# Mutating a minibinder against archaeal Gar1

The surface covered by the binder is an extended strand of the target, together with the loops on either side and a nearby hydrophobic patch. The target is Gar1, an H/ACA RNA-protein complex protein from an unclassified Candidatus Bathyarchaeota organism, and the binder is a 92-residue minibinder. All structures and outcomes here are computed, with each effect inferred by comparing predicted interfaces rather than measured.

Target sequence: MVQFSKNPQKRLNKALRVNIRFCEGRRVLNRIGCVLHVSNTKNMILKAENIPRIGDQVANEKLKLVGTVFDVFGPTSSPYVAVKPNIQSPEQLVNHVLYAVPSKSGRRQRRKR

Starting binder: EKRRIGLELTLIDKDGNTTEIIVENVEEYDEDLPDIKAKANAIIIEDGKPETATAFIDIFKSGKVNFYLYDEDGLLLKISFDKDETEKELEQ

The two are predicted to dock like this:
């Protein structure tokens, strides 16, 4: 099966144009909020400062990928987010801020976001 | 003093495939110098698969920006742009 190339420089070198969004003094990633605790099902529970989309990939403060948004729940005035971790010890992220990573939005979206 | 710099680059090839590069935070820079030289964490997203990388960013008083992106294997991308540009055609 064809694999994704391990040399991204080759694909980057074939780019024809670049869209640029430069932001001084503020963040590019969507800050979700701070991890309050880990649930019995091992999901990280956050009080949402900004509401992500279900399925968004999630990064920590060091931009390491730590999971995906599983659910958004709770009152509309105080929503919460469940993040399904892809790491073994999500408890170590309690009191850390997590960020939603923007979804791919290619020129030809297939069927879904 | 530490300044926060956010940068999102979307590179588009001839087939419409995109590679997104997201840069957040500046480690440290010397506020007394006329130019800013910063090291930042980056995420590269290709085919929906994010990977981590390191960026070095030079911001000059003129508004010029030099951007250098590295992964564990070396230099991935070097691009220069003006701070207020929103898009740029790239060289073949």

The binder's first strand makes backbone hydrogen bonds along target L16 to C23, while its C-terminal segment pairs with target L16, V18 and I20. Its second and third strands cover target V28, L29, L63 and V101. Each round mutates the binder and compares the variant with the parent, the best design so far.

## Round 1: G16W and E20Y

With G16W and E20Y, both in strand 2, the variant is predicted to bind about as well as the parent, which is retained. Tryptophan only grazes target R17 and R107, while tyrosine lies against target K104, a closer contact than the glutamate makes. Elsewhere, binder E51 gains a salt bridge to target R11, but binder E46 and I12 lose packing against target R11 and R17. These changes may cancel out.

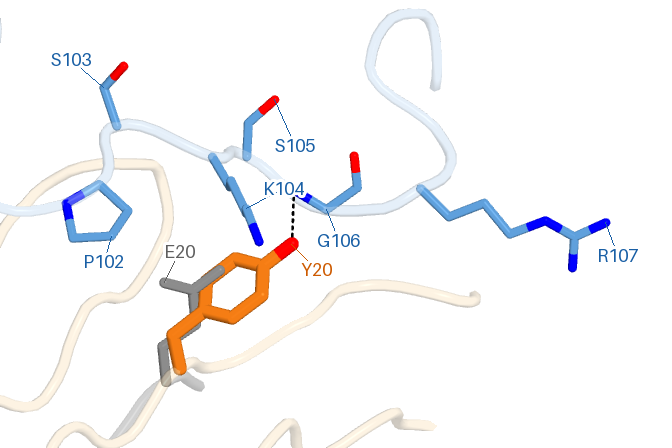
E20Y beside target P102 to R107, with the old side chain gray, the new one orange and target residues blue. In every panel, a dashed line is a polar contact in that particular model; the text counts only contacts that most of the models share.

## Round 2: E8S, D47F, L75W and E89M

The combination of E8S, D47F, L75W and E89M is computed to be highly unfavorable. In the parent, E8 in strand 1 and D47 in a loop form salt bridges with target R21 and R11, respectively, which neither serine nor phenylalanine can replace. L75 and E89 make only marginal contact. The variant has no reliably modelled placement, so the lost charge pairs are only a plausible cause.

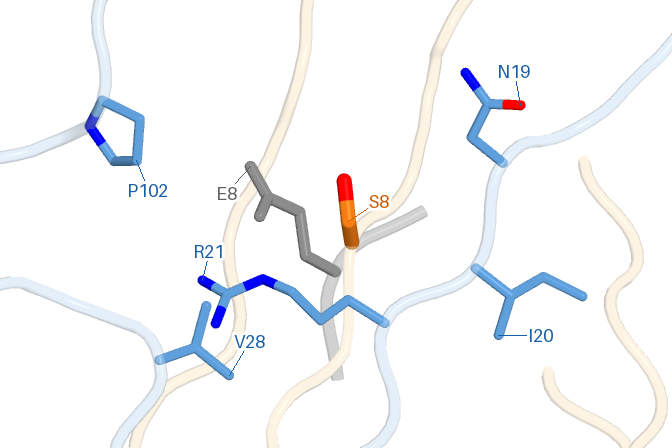
E8S near target R21 and V28, with the variant overlaid on the parent's pose.

## Round 3: G6F and K88V

G6F in strand 1 and K88V in strand 7 give a variant that is expected to be a weaker binder. The original residues hydrogen-bond through their backbones to target C23 and V18, respectively. Both replacements could in principle do the same, but a phenyl ring may crowd a site that glycine fits. The variant's position is too uncertain to confirm this.

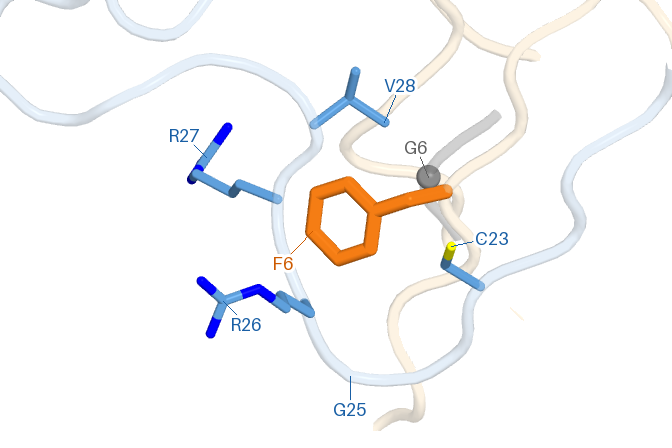
G6F beside target C23, R26, R27 and V28.

## Round 4: G6P, E8Q, E24I and D84N

Carrying G6P, E8Q, E24I and D84N, the design is predicted to bind worse. No dependable complex emerges, but the chemistry suggests several liabilities. Proline lacks the amide hydrogen used in strand pairing, glutamine cannot form the salt bridge to target R21, and isoleucine cannot reproduce the hydrogen bonds from binder E24, in strand 2, to the backbone of target V28 and L29. Loop residue D84 has no stable contact to lose.

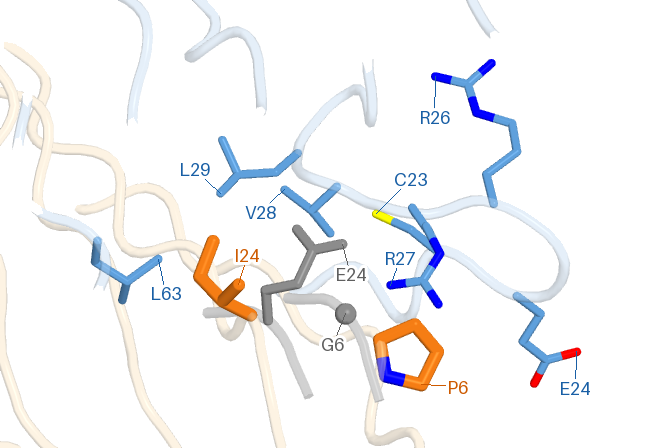
E24I and G6P near target C23, R27, V28, L29 and L63.

## Round 5: R3N, L76F, F81K and L90Y

Together, R3N, L76F, F81K and L90Y are computed to be unfavorable. The parent's R3 pairs with target E24, and its F81, in strand 6, rests against target I20 and F22. The mutations remove that charge pair and bring a charge into a hydrophobic site. They also enlarge the leucines lying against target P8 and Q9 and against target A15 to V18. Without a trustworthy pose, these possible costs cannot be separated.

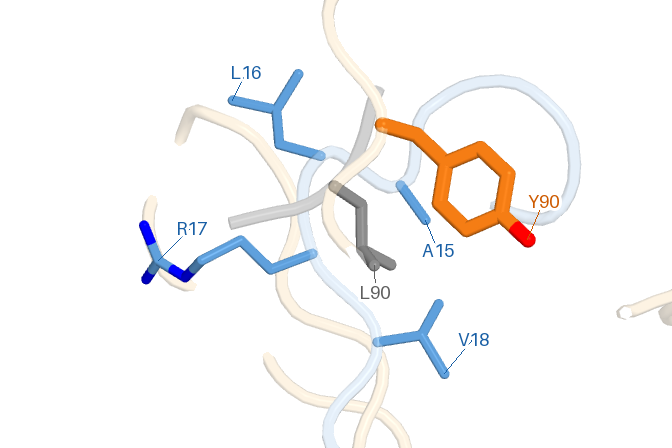
L90Y alongside target A15, L16, R17 and V18.

## Round 6: D13R and K88E

The charge reversals D13R and K88E are expected to yield a weaker binder. In the parent, D13 in strand 1 lies against target K14, so an arginine there could be repelled. K88 contacts target V18 through its backbone, which offers no clear reason for a charge preference. The variant cannot be placed with confidence.

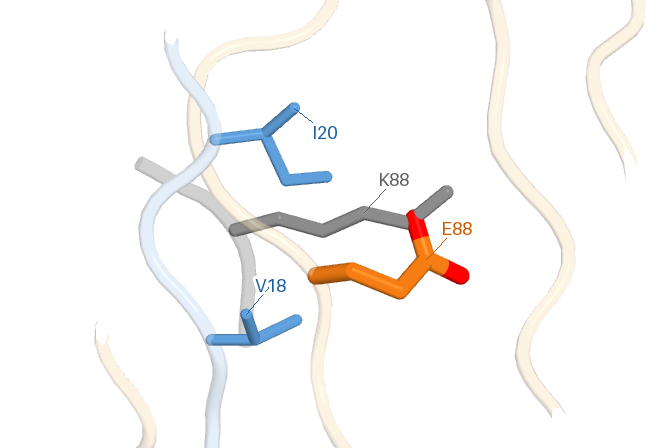
K88E near target V18 and I20.

## Round 7: I12E, N17S, G48K and T86W

A variant with I12E, N17S, G48K and T86W is predicted to bind worse. The parent's I12 pairs with the backbone of target L16 and R17 and leans on the arginine. Glutamate might attract that arginine, but it is less hydrophobic and a poorer strand former. Loop residue T86 bonds to the backbone of target I20, while N17 and G48 contribute little contact. The variant's pose is unresolved, leaving the cause open.

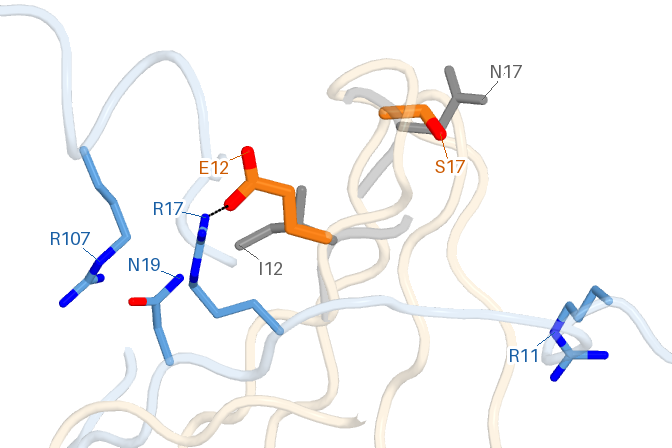
I12E and N17S with target R11, R17, N19 and R107.

## Round 8: I45F, P50I, E85F and T86V

The set I45F, P50I, E85F and T86V is computed to be unfavorable. The parent's I45, in strand 3, meets target V101, and its P50, in strand 4, meets target Q57 and L65. Larger side chains may fit these sites poorly. The other mutations make the loop beside target I20 more hydrophobic, but no reliable arrangement shows whether this adds any contact.

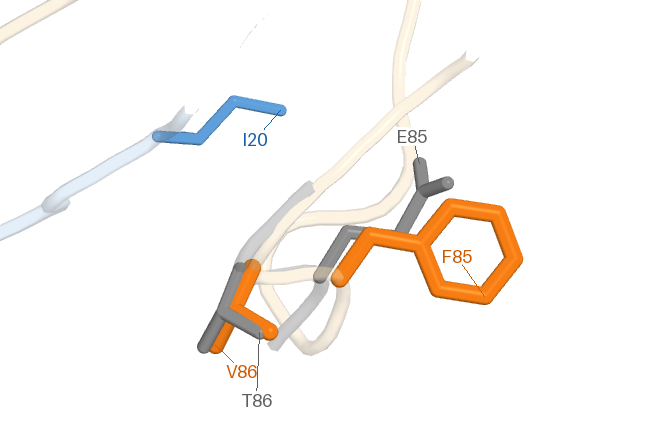
T86V and E85F near target I20, with the variant overlaid on the parent's pose.

## Round 9: R4L, L77N, F81M and K83Y

With R4L, L77N, F81M and K83Y, the design is expected to be a weaker binder. R4L removes a positive charge close to target R27, which in principle relieves repulsion. However, K83Y removes a loop's salt bridge to target E24, and F81M takes away the ring beside target I20 and F22. L77 only brushes target L12. The losses may outweigh the relief, although the variant's placement is uncertain.

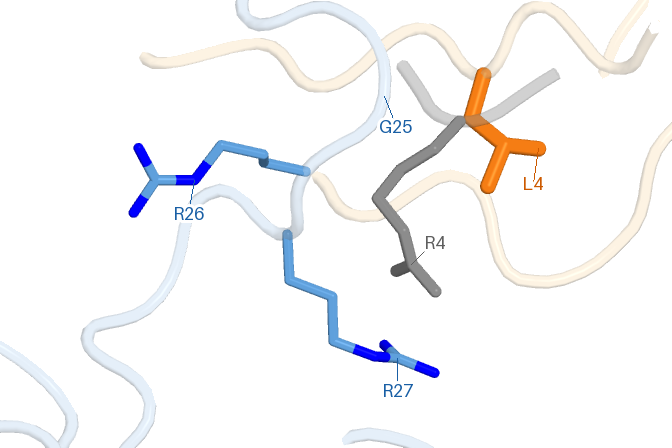
R4L next to target G25, R26 and R27.

## Round 10: T19I and E89I

Introducing T19I in strand 2 and E89I in strand 7 gives a design predicted to bind worse. The parent's T19 rests on target L12, and its E89 skims target L16 and R17. Isoleucine suits both strands and leucine neighbors, yet no convincing complex is modelled. The known contacts do not explain this result.

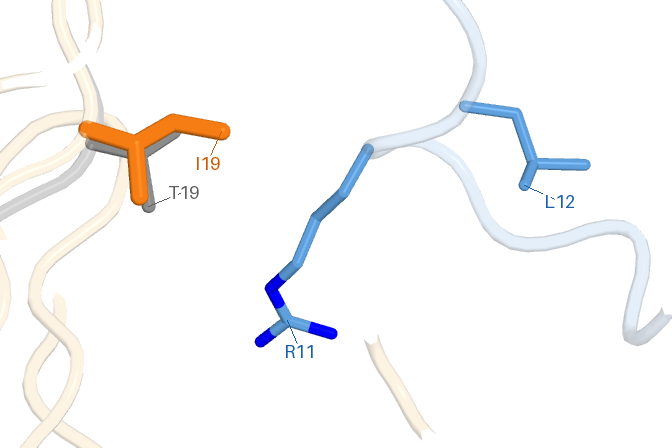
T19I beside target R11 and L12.

## Round 11: I22Y and E51R

I22Y in strand 2 and E51R in strand 4 are together computed to be favorable, and the variant becomes the parent. Isoleucine contacts target V28, L29 and P102, whereas tyrosine contacts L29, V101 and P102. Its broad ring plausibly suits this hydrophobic patch. Binder E8 and E20 also engage target K104, while binder F81 loses contact with target F22. Position 51 has no lasting contact before or after, but the charge reversal may still contribute.

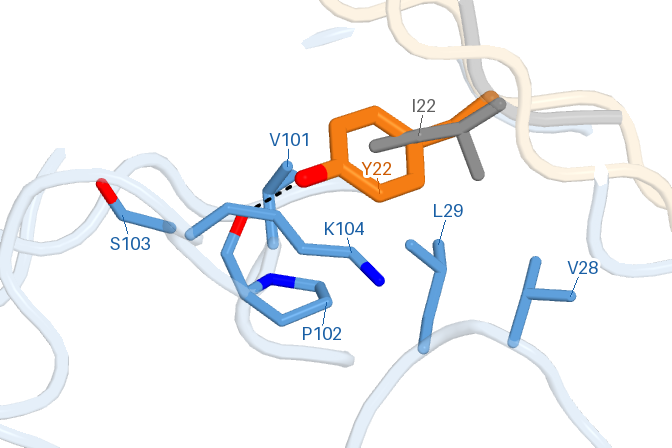
I22Y among target V28, L29, V101, P102 and K104.

## Round 12: Y22I, E24S, R51E and E85Q

Combining Y22I, E24S, R51E and E85Q is expected to produce a weaker binder. Both mutations from round 11 are reversed, and position 22 no longer reaches target V101 or P102. The short serine at binder position 24 keeps contact with target L63 but gives up R27 and V28, including the hydrogen bond to the V28 backbone. Positions 51 and 85 remain peripheral, so reduced coverage of the patch is a likely explanation.

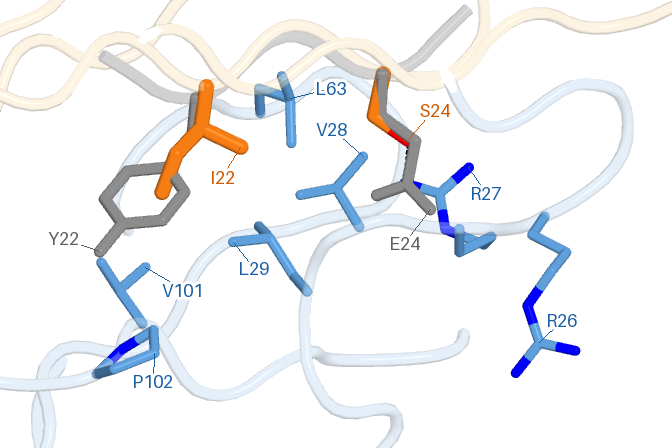
Y22I and E24S with target R27, V28, L29, L63, V101 and P102.

## Round 13: E1M, R4H, D47N and T86K

With the loop mutations E1M, R4H, D47N and T86K, the design is predicted to bind far better, and it becomes the parent. The mostly neutral histidine makes only light contact, giving up a backbone bond to target G25 but removing the positive charge beside target R27. K86 keeps the backbone bond to target I20, and positions 1 and 47 have no persistent contact.

The new contacts arise elsewhere: binder E8 lies against target R21, binder I44 meets target L12, and binder R51 hydrogen-bonds to the backbone of target K10. Reduced repulsion may help, but R4L removes the same charge in round 9 without an overall gain, and no single mutation can be credited.

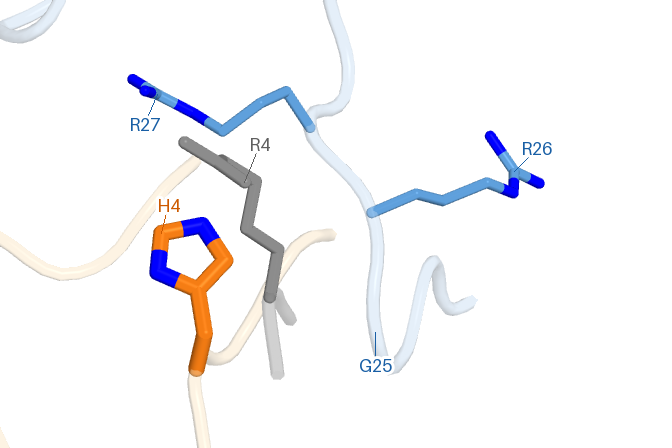
R4H next to target G25, R26 and R27.

## Round 14: E8M and D13T

The strand 1 pair E8M and D13T is computed to be strongly unfavorable. Methionine keeps the backbone bond and packing with target R21 but cannot form the salt bridge, while position 13 stays marginal. Binder E24 also loses its salt bridge to target R27, and binder I44 leaves target L12. Like rounds 2 and 4, this suggests that the charge at position 8 matters, although it is never changed alone.

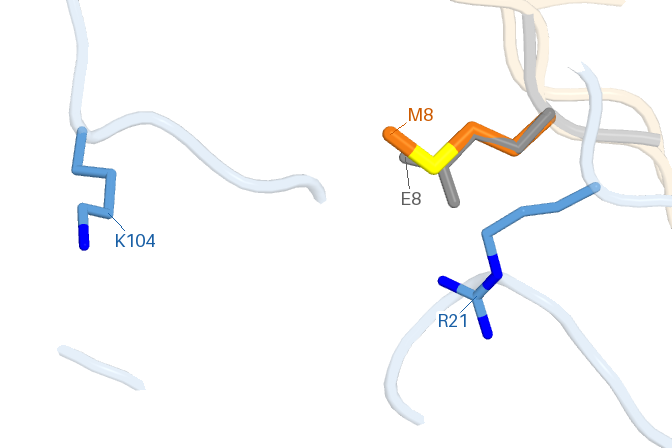
E8M near target R21 and K104.

## Round 15: G6N, Y22I, N41T and E89I

G6N, Y22I, N41T and E89I give a design expected to be a much weaker binder. Asparagine preserves the pairing with target C23 and adds a bond to the backbone of target R26, while I89 gains contact with target R17. However, I22 retains only target V28 from the patch that tyrosine covers. In strand 3, T41 trades a hydrogen bond to the backbone of target K62 for contact with L63. These losses appear to dominate.

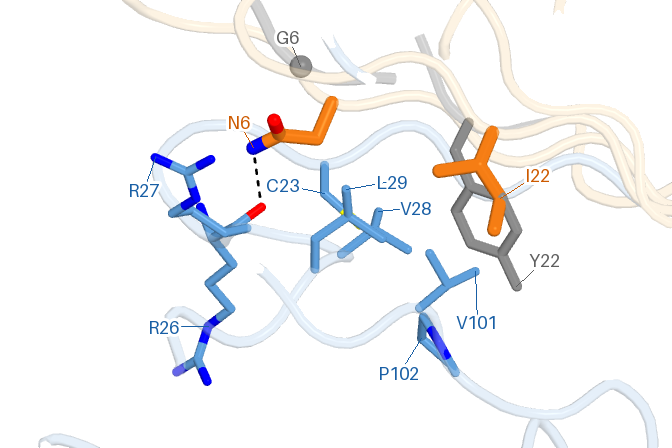
Y22I and G6N with target C23, R26, V28, L29, V101 and P102.

## Round 16: R3E and N41F

Making R3E and N41F is predicted to leave the design binding far worse. Near the N-terminus, a salt bridge to target E24 becomes a close approach of like charges. Phenylalanine lies against target K62 and L63 but cannot make the asparagine's hydrogen bond, and binder R51 loses its hold on target K10. The added hydrophobic contact apparently fails to compensate.

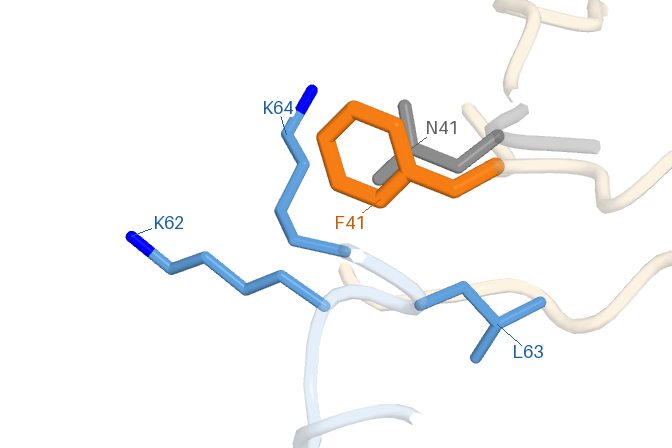
N41F beside target K62, L63 and K64.

## Round 17: Y22N and D71W

Y22N and D71W are jointly computed to be very unfavorable. A small polar side chain replaces the ring covering target V28, L29, V101 and P102, and tryptophan replaces a strand 5 aspartate that pairs with target K10. Either could account for the result, and the variant has no well-defined pose to distinguish them.

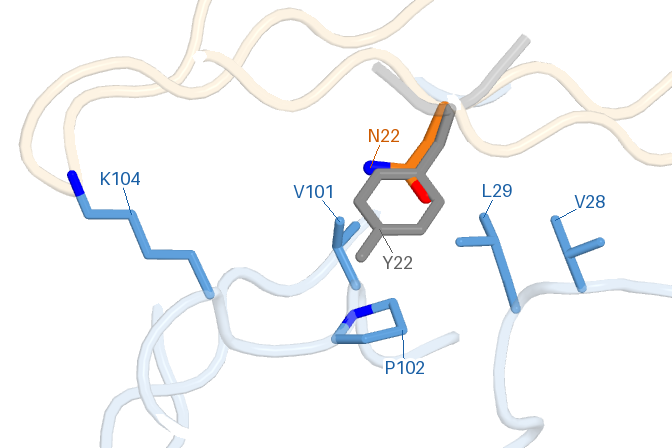
Y22N among target V28, L29, V101, P102 and K104.

## Round 18: D73L and K86F

After the loop mutations D73L and K86F, the design is expected to be a far weaker binder. Leucine forfeits the salt bridge to target K10 and only brushes R11, while F86 preserves the backbone bond to target I20. Binder R51 also loses its bond to target K10, and binder I44 and I43 leave target L12 and L65. A loosened grip around K10 is a reasonable explanation, though F86 may contribute.

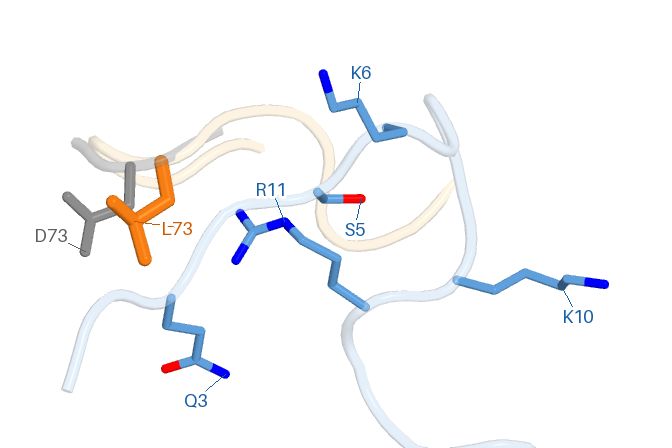
D73L near target Q3, S5, K6, K10 and R11.

## The final design

The best design overall comes from round 13 and carries E1M, R4H, I22Y, D47N, E51R and T86K. Its interface is modelled with confidence, and it is predicted to bind far better than the starting binder.

Final binder: MKRHIGLELTLIDKDGNTTEIYVENVEEYDEDLPDIKAKANAIIIENGKPRTATAFIDIFKSGKVNFYLYDEDGLLLKISFDKDEKEKELEQ

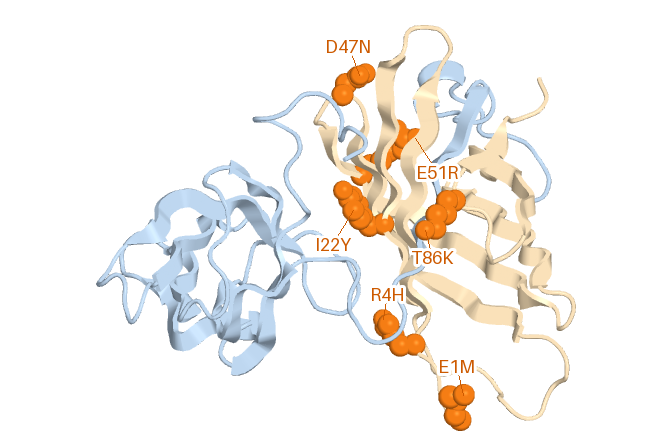
The final complex, with the target pale blue, the binder pale orange and side chains that differ from the start shown as orange spheres.

## What this target wants from a binder

The predictions favor backbone pairing along target L16 to C23, supplied by binder positions 6, 8, 10 and 12 and by 86, 88 and 90. Hydrophobic side chains support this pairing: binder I5, L7, I59, V65 and F81 surround target F22, while binder L9, L11 and I79 cover target V18. A broad aromatic residue at position 22 appears to suit target V28, L29, V101 and P102, with binder I43 and I45 alongside.

Around these contacts, the predictions favor complementary charge. Acidic residues belong at position 8 for target R21, at 24 for target R27, and at 71 to 73 for target K10. Basic residues at 3 and 83 match target E24, asparagine at 41 reaches the backbone of target K62, and a mostly neutral residue at 4 may suit target R27.

The changes to avoid are trading salt bridges or hydrogen bonds for hydrophobic bulk, shrinking position 22, placing proline or a large ring at position 6, and bringing like charges together. Because every round changes several residues, these preferences remain inferences from predicted complexes.